# Side-chain swaps in a minibinder against a winged helix-turn-helix regulator

The target was a bacterial winged helix-turn-helix transcriptional regulator. Its site had two parts: a long N-terminal helix with a hydrophobic face, and a more polar C-terminal surface rich in basic side chains.

Target sequence: MAPASSAVDQAATLLKERIRELESELSKLQRALANLTDGRQGRRGPGRPRGSTSGATRRRRRRRGGTRADQAVKLIKQNPGITASEVARKMSIQPNYLYRVLGDLQKEGRVKKSGRSYTAT

Starting minibinder, 79 residues: SEEVRDAFEDFMSRFYPNVDGDPEVEWELFMRALRRFVRRLSLMQLIALGAVVQEMGFSPRQLKDLLRIILDEIERQAQ

Predicted starting complex, target first:
């Protein structure tokens, strides 16, 4: 009883500290964003020259999520019924990123989710 | 433990924000679902969930929101 109560109190304290750290980080980011919107970055921020195609910089590279999507579909085709955690483990990526990728794949009709299991369409 | 992680991943697969929707609306819907999810967890499971979410690559804003909901439920149950 007492050790469990102490563990809960310690956990709550650690979470409060983590939340404060995150709030501080967000304040720094908010200040940085305010500096960018101060006009200094607008000239360069639009990405680039008419971006023509909506900016030439990492646009081709933004398909990295698409590349990971292709890897995920391949794994799901190879292992029908695989779970998202298993896919993430096989791809050596953080799981929350994968859920966003899988969400996109479901919307595109490239995978089907049944419970926690995925199959390729 | 793995049980809490599995349960949370199932929750994520069902309720994670829709990329086509309004990001603020989708996040609020996700947060509402998360509040219901954590209500079913024990104190020890909540502590474990707090560790799990910190390792899943959420942005600082997202992680803060997740941890607040977890903390609030820990404090509610510990009353």
């Amino acid at each position: 009883m007492a050790p469990a109560s102490s563990a809960v109190d310690q956990a709550a304290t650690l979470l409060k500290e983590r939340i404060r750290e995150l709030e501080s980080e967000l304040s720094k980011l908010q200040r940085a964003l305010a500096n960018l919107t101060d006009g200094r970055q607008g000239r360069r921020g639009p990405g680039r020259p008419r971006g023509s195609t909506s900016g030439a910089t990492r646009r081709r590279r933004r398909r990295r999520g698409g590349t990971r999507a292709d890897q995920a579909v391949k794994l799901i085709k190879q292992n029908p019924g695989i779970t998202a955690s298993e896919v993430a483990r096989k791809m050596s990526i953080q799981p929350n990123y994968l859920y966003r990728v899988l969400g996109d794949l479901q919307k595109e009709g490239r995978v089907k989710k049944s419970g926690r299991s995925y199959t390729a369409t | 433990s793995e049980e809490v992680r599995d349960a949370f991943e199932d929750f994520m697969s069902r309720f994670y924000p829709n990329v086509d929707g309004d990001p603020e609306v989708e996040w609020e819907l996700f947060m509402r679902a998360l509040r219901r999810f954590v209500r079913r967890l024990s104190l020890m499971q909540l502590i474990a969930l707090g560790a799990v979410v910190q390792e899943m690559g959420f942005s600082p804003r997202q992680l803060k929101d997740l941890l607040r909901i977890i903390l609030d439920e820990i404090e509610r149950q510990a009353q």

All structures and binding outcomes here were computed, not measured.

At the start, binder helices 3 and 4 laid Leu43, Ile47, Leu63, Leu67 and Leu71 along the target's long helix. Binder helix 1 faced target Tyr99, Arg100, Lys113 and Arg116, while the loop between helices 3 and 4 met target Pro95 and Asn96. Each variant was compared with its parent, the best design up to that point.

## G57N

The G57N variant was predicted to gain affinity for the target. In the binder's loop, Asn57 kept glycine's backbone hydrogen bond to target Asn96 and added contact with Pro95. Binder Tyr16 also gained a backbone hydrogen bond to target Arg100, so the benefit may have extended beyond the loop. This variant became the parent.

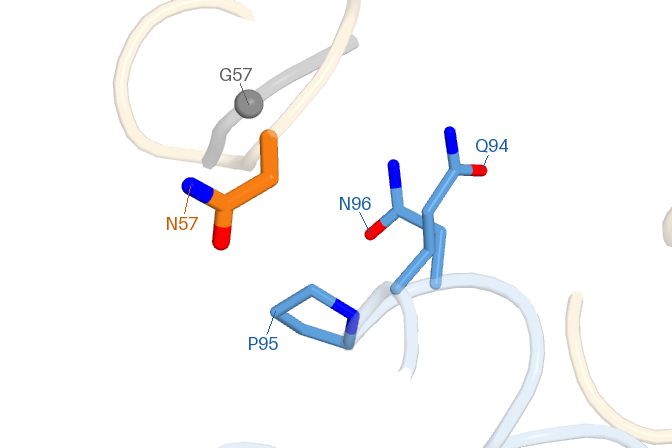
G57N beside target Gln94, Pro95 and Asn96, with the old residue in gray, the new side chain in orange and target residues in blue. Here and below, any dashes link polar atoms that lie close in one sampled model; the description keeps to bonds found in a majority of the models.

## L67V

With L67V, the modelled complex stayed about as strong as before. On binder helix 4, leucine had touched target Arg18 and Ile19, whereas valine touched Leu15 and Ile19. This face apparently accepted either aliphatic side chain. The parent was retained.

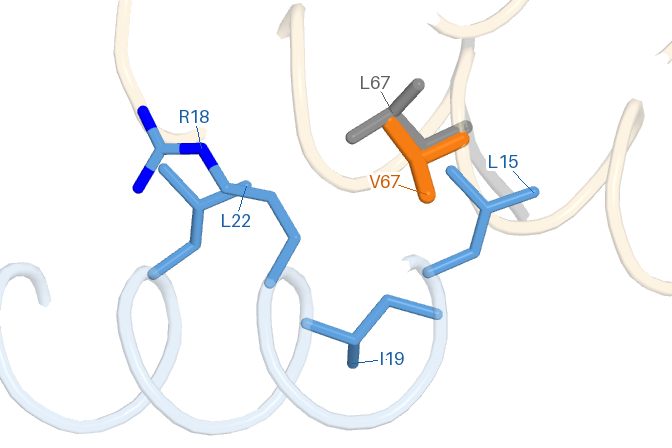
L67V with target Leu15, Arg18, Ile19 and Leu22.

## R5Q/F58M/E75Y

On swapping in R5Q/F58M/E75Y, predicted binding went down. Binder Gln5 in helix 1 let go of target Arg116, and binder Met58 in the loop lost the ring's contact with target Asn96. On helix 4, Tyr75 traded a salt bridge with target Lys16 for contact with Ala12. Any of these losses could have mattered, and none of the swaps was kept.

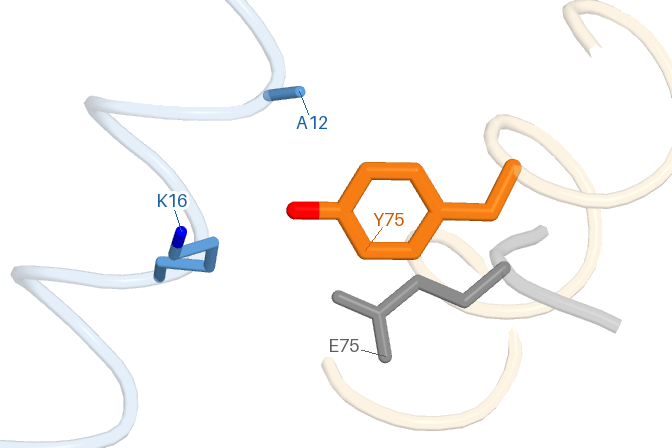
E75Y with target Ala12 and Lys16.

## N57L/A78L

Versus the parent, the N57L/A78L variant was expected to be the weaker binder. Binder Leu57 preserved the loop's contacts with target Pro95 and Asn96, and Leu78, near the end of helix 4, rested against target Val8, which alanine had only grazed. The contacts did not explain the decline, and the parent stood.

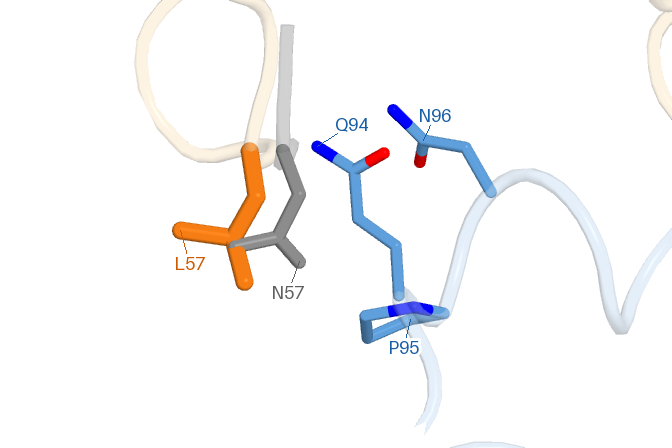
N57L with target Gln94, Pro95 and Asn96.

## D20P/E26Q/Q62N

D20P/E26Q/Q62N made computed binding stronger. None of these binder positions had held a persistent target contact in the parent. Now Gln26 on helix 2 hydrogen-bonded to target Arg100, and Asn62 on helix 4 to target Gln94, while the binder's loop residue Pro20 remained unengaged.

The binder also settled into a different pose, in which its Asn57 bonded to the backbone of target Ile93. The new hydrogen bonds plausibly helped, though no single swap could be credited. All three were carried forward.

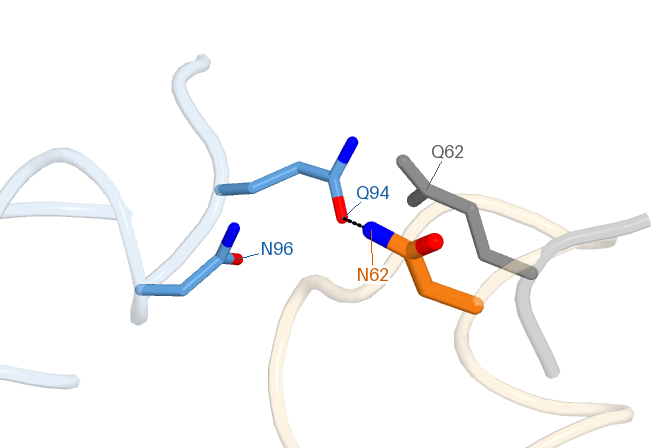
Q62N with target Gln94 and Asn96.

## N57L/N62F/R68Q

The N57L/N62F/R68Q variant was predicted to lose affinity. Binder Leu57 and Phe62 gave up the hydrogen bonds to target Ile93 and Gln94, and only brushed Pro95 and Asn96. Binder Gln68 on helix 4 stayed against target Ile19 but lacked arginine's salt bridge to Glu23. The pose moved, and the lost polar pairings were a likely cost. The swaps were dropped.

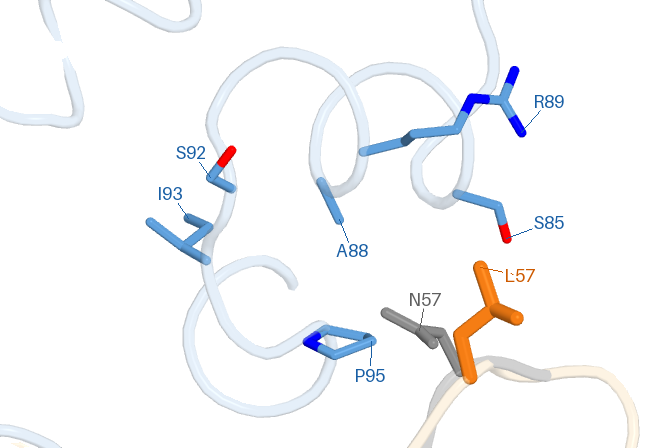
N57L with target Arg89, Ser92, Ile93 and Pro95.

## S13I

Owing to S13I, the modelled complex weakened. On binder helix 1, isoleucine kept serine's contacts with target Tyr99 and Lys113 and also reached Ala84. Farther away, however, binder Glu55 and Asn57 lost their hydrogen bonds to target Arg89 and Ile93. The bulkier, branched side chain may have disturbed how the binder sat, and serine stayed.

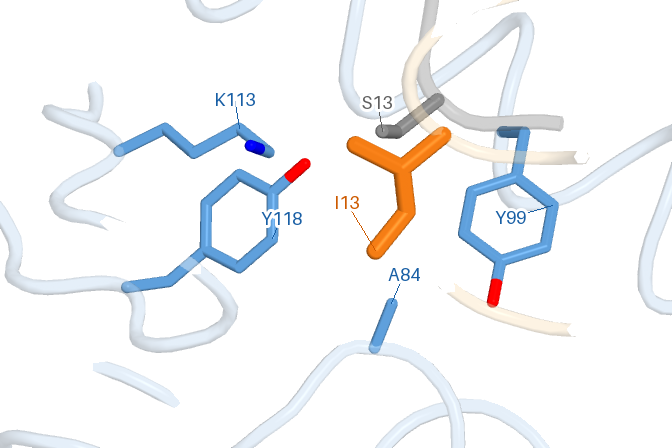
S13I with target Ala84, Tyr99, Lys113 and Tyr118.

## E55R/N57R/E75R

With E55R/N57R/E75R, predicted binding fell. Binder Arg55 on helix 3 lost the backbone hydrogen bond to target Arg89, and binder Arg57 leaned on target Gln94 instead of bonding to Ile93. At binder position 75, a salt bridge with target Lys16 became a meeting of like charges. Extra positive charge probably suited these basic surroundings poorly, and the variant was set aside.

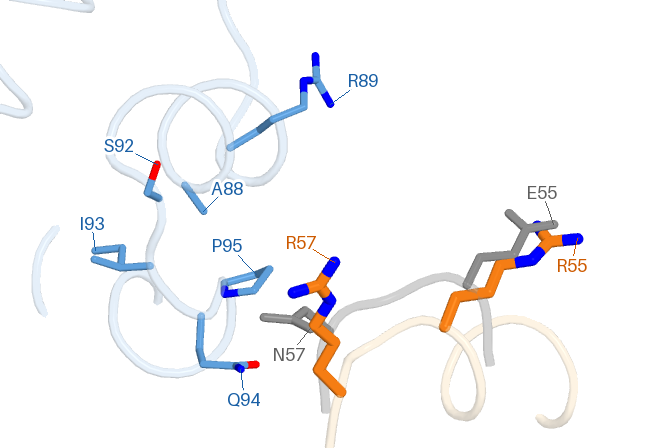
N57R and E55R with target Arg89, Ile93, Gln94 and Pro95.

## N57D

Against the parent, the N57D variant was computed to be the weaker binder. Binder Asp57 made a backbone hydrogen bond to target Asn96 but lost the one to Ile93, and binder Glu55 and Ser59 lost theirs to target Arg89 and Gln94. Aspartate has nearly asparagine's shape, yet it is charged and its side chain cannot donate a hydrogen bond, which suggested that the neutral amide mattered. Asparagine was retained.

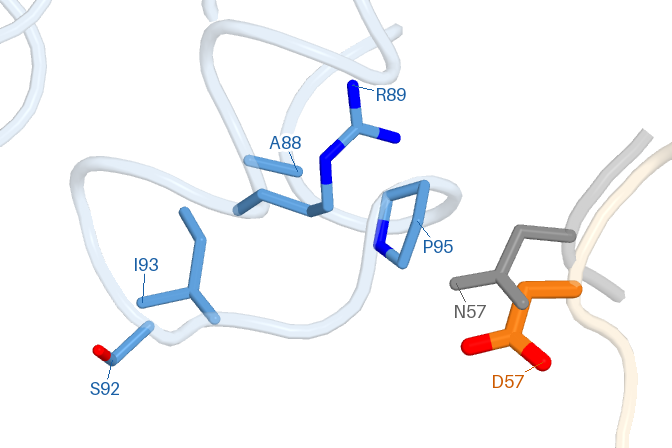
N57D with target Ala88, Arg89, Ser92, Ile93 and Pro95.

## R61H

R61H made predicted binding weaker. Both side chains, early in binder helix 4, lay against target Leu26, so the local contact offered no explanation. Distant contacts disappeared, including binder Met12 with target Pro95 and binder Pro17 with target Gly103. The swap was not kept.

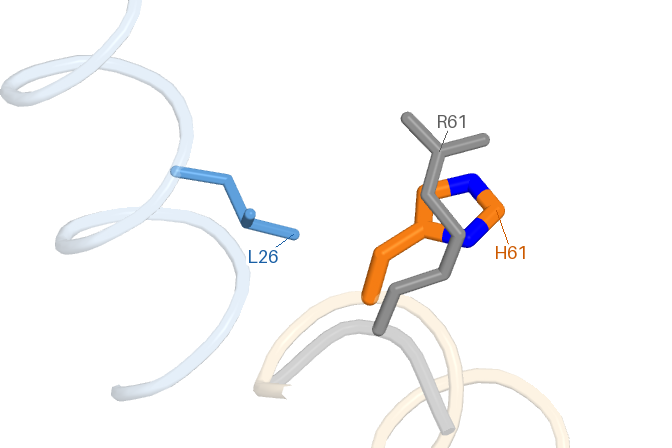
R61H with target Leu26.

## R61K/N62E

The R61K/N62E variant was expected to lose affinity. Binder Lys61 still touched target Leu26, but binder Glu62 lost the hydrogen bond to target Gln94 and found no lasting partner, and the binder changed position. The longer, charged residue at 62 was a plausible cause, although lysine could have contributed. The parent was unchanged.

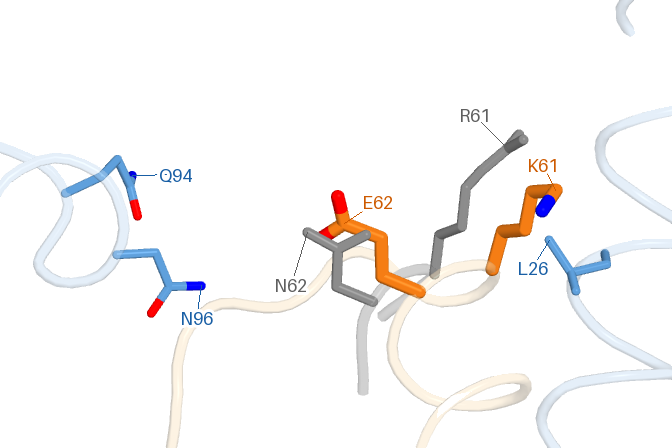
R61K and N62E with target Leu26, Gln94 and Asn96.

## N62F

Owing to N62F alone, the computed complex weakened. The binder's new ring lay against target Asn96 but could not hydrogen-bond to Gln94. Contacts along binder helix 1 were reshuffled, with Tyr16 bonding to target Asn96 while Met12 left target Pro95. Like the earlier variants at position 62, this pointed to a preference for a short amide, and asparagine stayed.

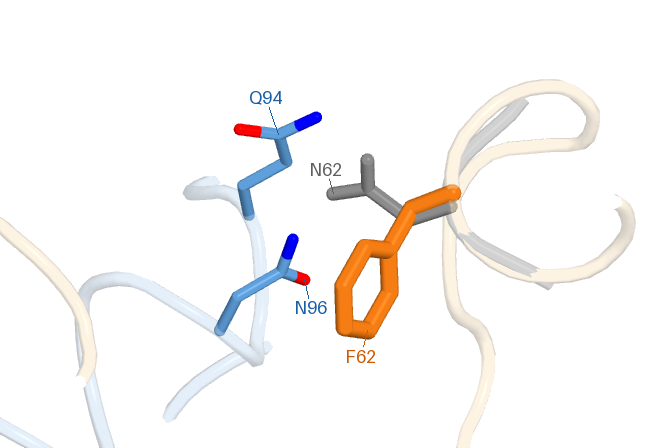
N62F with target Gln94 and Asn96.

## F58W

After F58W, predicted binding stayed about level. In the binder's loop, tryptophan kept phenylalanine's contact with target Pro95 and extended to Asn96. Aromatic faces often sit well against proline, and either ring seemed adequate here. The parent kept phenylalanine.

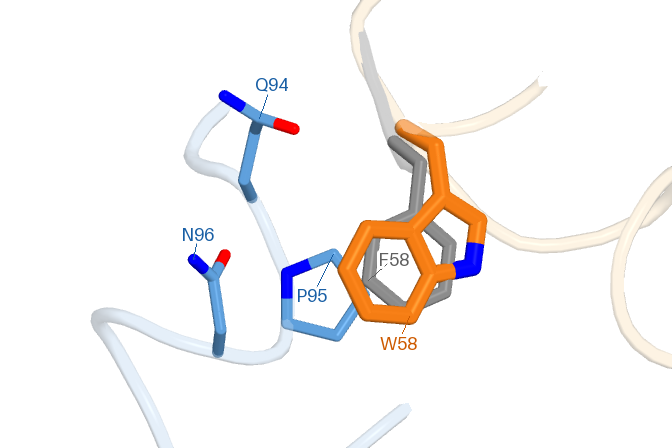
F58W with target Gln94, Pro95 and Asn96.

## D6S/Q45E

Versus the parent, the D6S/Q45E variant was predicted to be a far weaker binder. On binder helix 1, Ser6 lost both aspartate's salt bridge and its close contact with target Arg116, and binder Glu9 slipped off that arginine too. Position 45 on binder helix 3 had no regular target partner in either form. The lost charge pair was therefore the likelier cause, though it was not isolated. Both swaps were discarded.

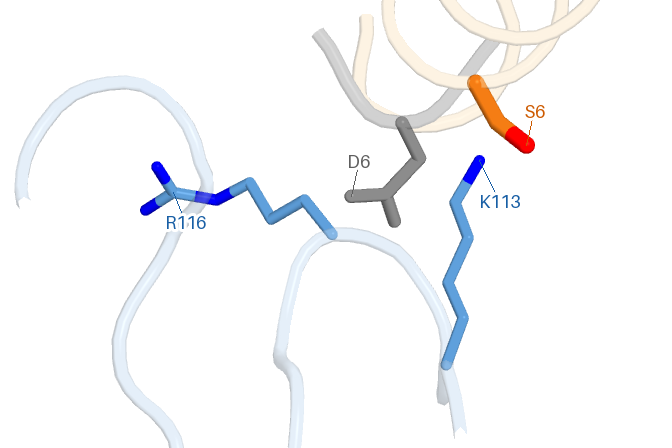
D6S with target Lys113 and Arg116.

## R5P/E9L/F58L

R5P/E9L/F58L made modelled binding far weaker. Binder Pro5 and Leu9 both left target Arg116, the leucine settling against Tyr99 and Lys113. Binder Leu58 touched target Asn96 in place of Pro95, and the overall pose changed. Proline may have distorted helix 1, and leucine at 9 removed an acid from a basic patch, but the effects could not be separated. The parent stood.

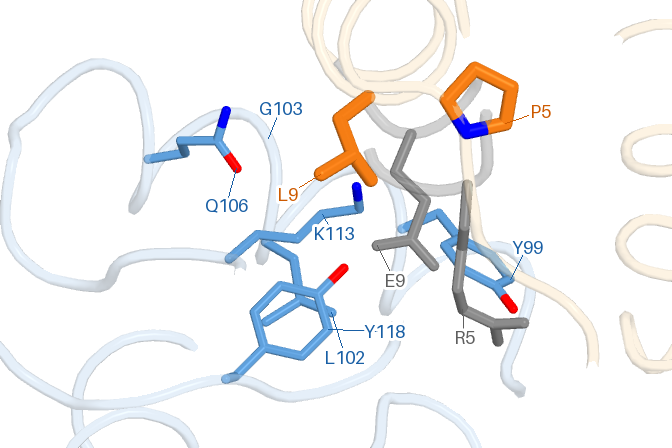
E9L and R5P with target Tyr99, Leu102, Lys113 and Tyr118, the old binder overlaid on the new pose.

## R5A/E9D

The R5A/E9D variant was predicted to gain affinity. Binder Ala5 still touched target Arg116, without placing a positive charge beside it. Binder Asp9 kept glutamate's contact with that arginine and added a hydrogen bond to target Tyr99 and a salt bridge to Lys113. Reduced repulsion and a better-placed carboxylate may both have helped, and both swaps were kept.

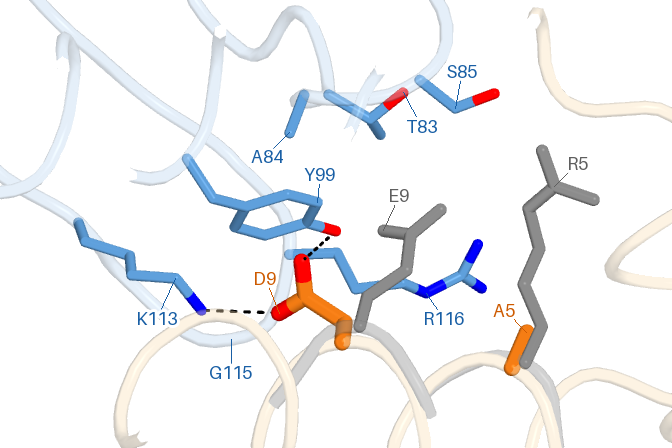
E9D and R5A with target Tyr99, Lys113 and Arg116.

## The resulting design

The best design was this last variant, carrying R5A/E9D/D20P/E26Q/G57N/Q62N relative to the start. Its predicted binding was far better than that of the starting design, and its interface was modelled with confidence.

Final sequence: SEEVADAFDDFMSRFYPNVPGDPEVQWELFMRALRRFVRRLSLMQLIALGAVVQEMNFSPRNLKDLLRIILDEIERQAQ

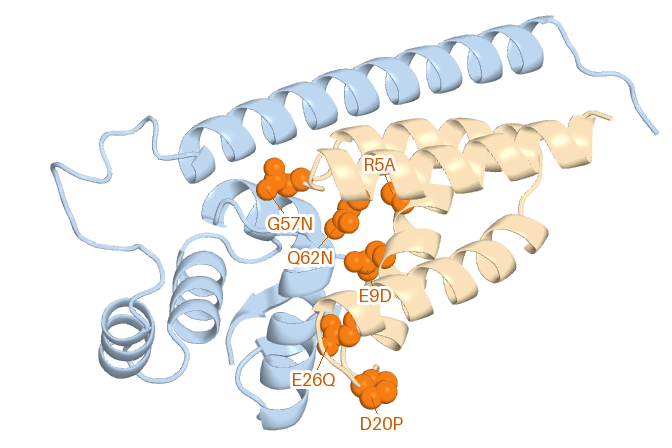
The final complex, with the target in pale blue, the binder in pale orange and the side chains that differ from the start as orange spheres.

## What this target wants from a binder

On binder helix 1, the predictions favored acids facing the target's basic patch: Asp6 for target Arg116, and Asp9 for target Lys113 and Tyr99, accompanied by a small, neutral Ala5. Binder Met12 and Tyr16 covered target Asn96 and Tyr99, and serine was preferred to isoleucine at binder position 13.

Around target Ile93 to Asn96, they favored short, neutral amides. Binder Asn57 bonded to the backbone of target Ile93, and binder Asn62, along with Ser59, bonded to target Gln94. Every variant that replaced either asparagine with a charged or hydrophobic residue fared worse. Binder position 58 accepted phenylalanine or tryptophan against target Pro95, while non-aromatic residues there were tried only alongside other swaps.

Along the target's long helix, the favored design kept an aliphatic stripe at binder positions 43, 47, 63, 67 and 71, with valine tolerated at 67. Binder Arg61 lay against target Leu26, where histidine did less well, and binder Glu75 paired with target Lys16.

The predictions argued against adding positive charge opposite the target's lysines and arginines, and against trading hydrogen bonds for hydrophobic bulk. The largest predicted losses both came from combinations that removed an acid from binder helix 1 near target Arg116.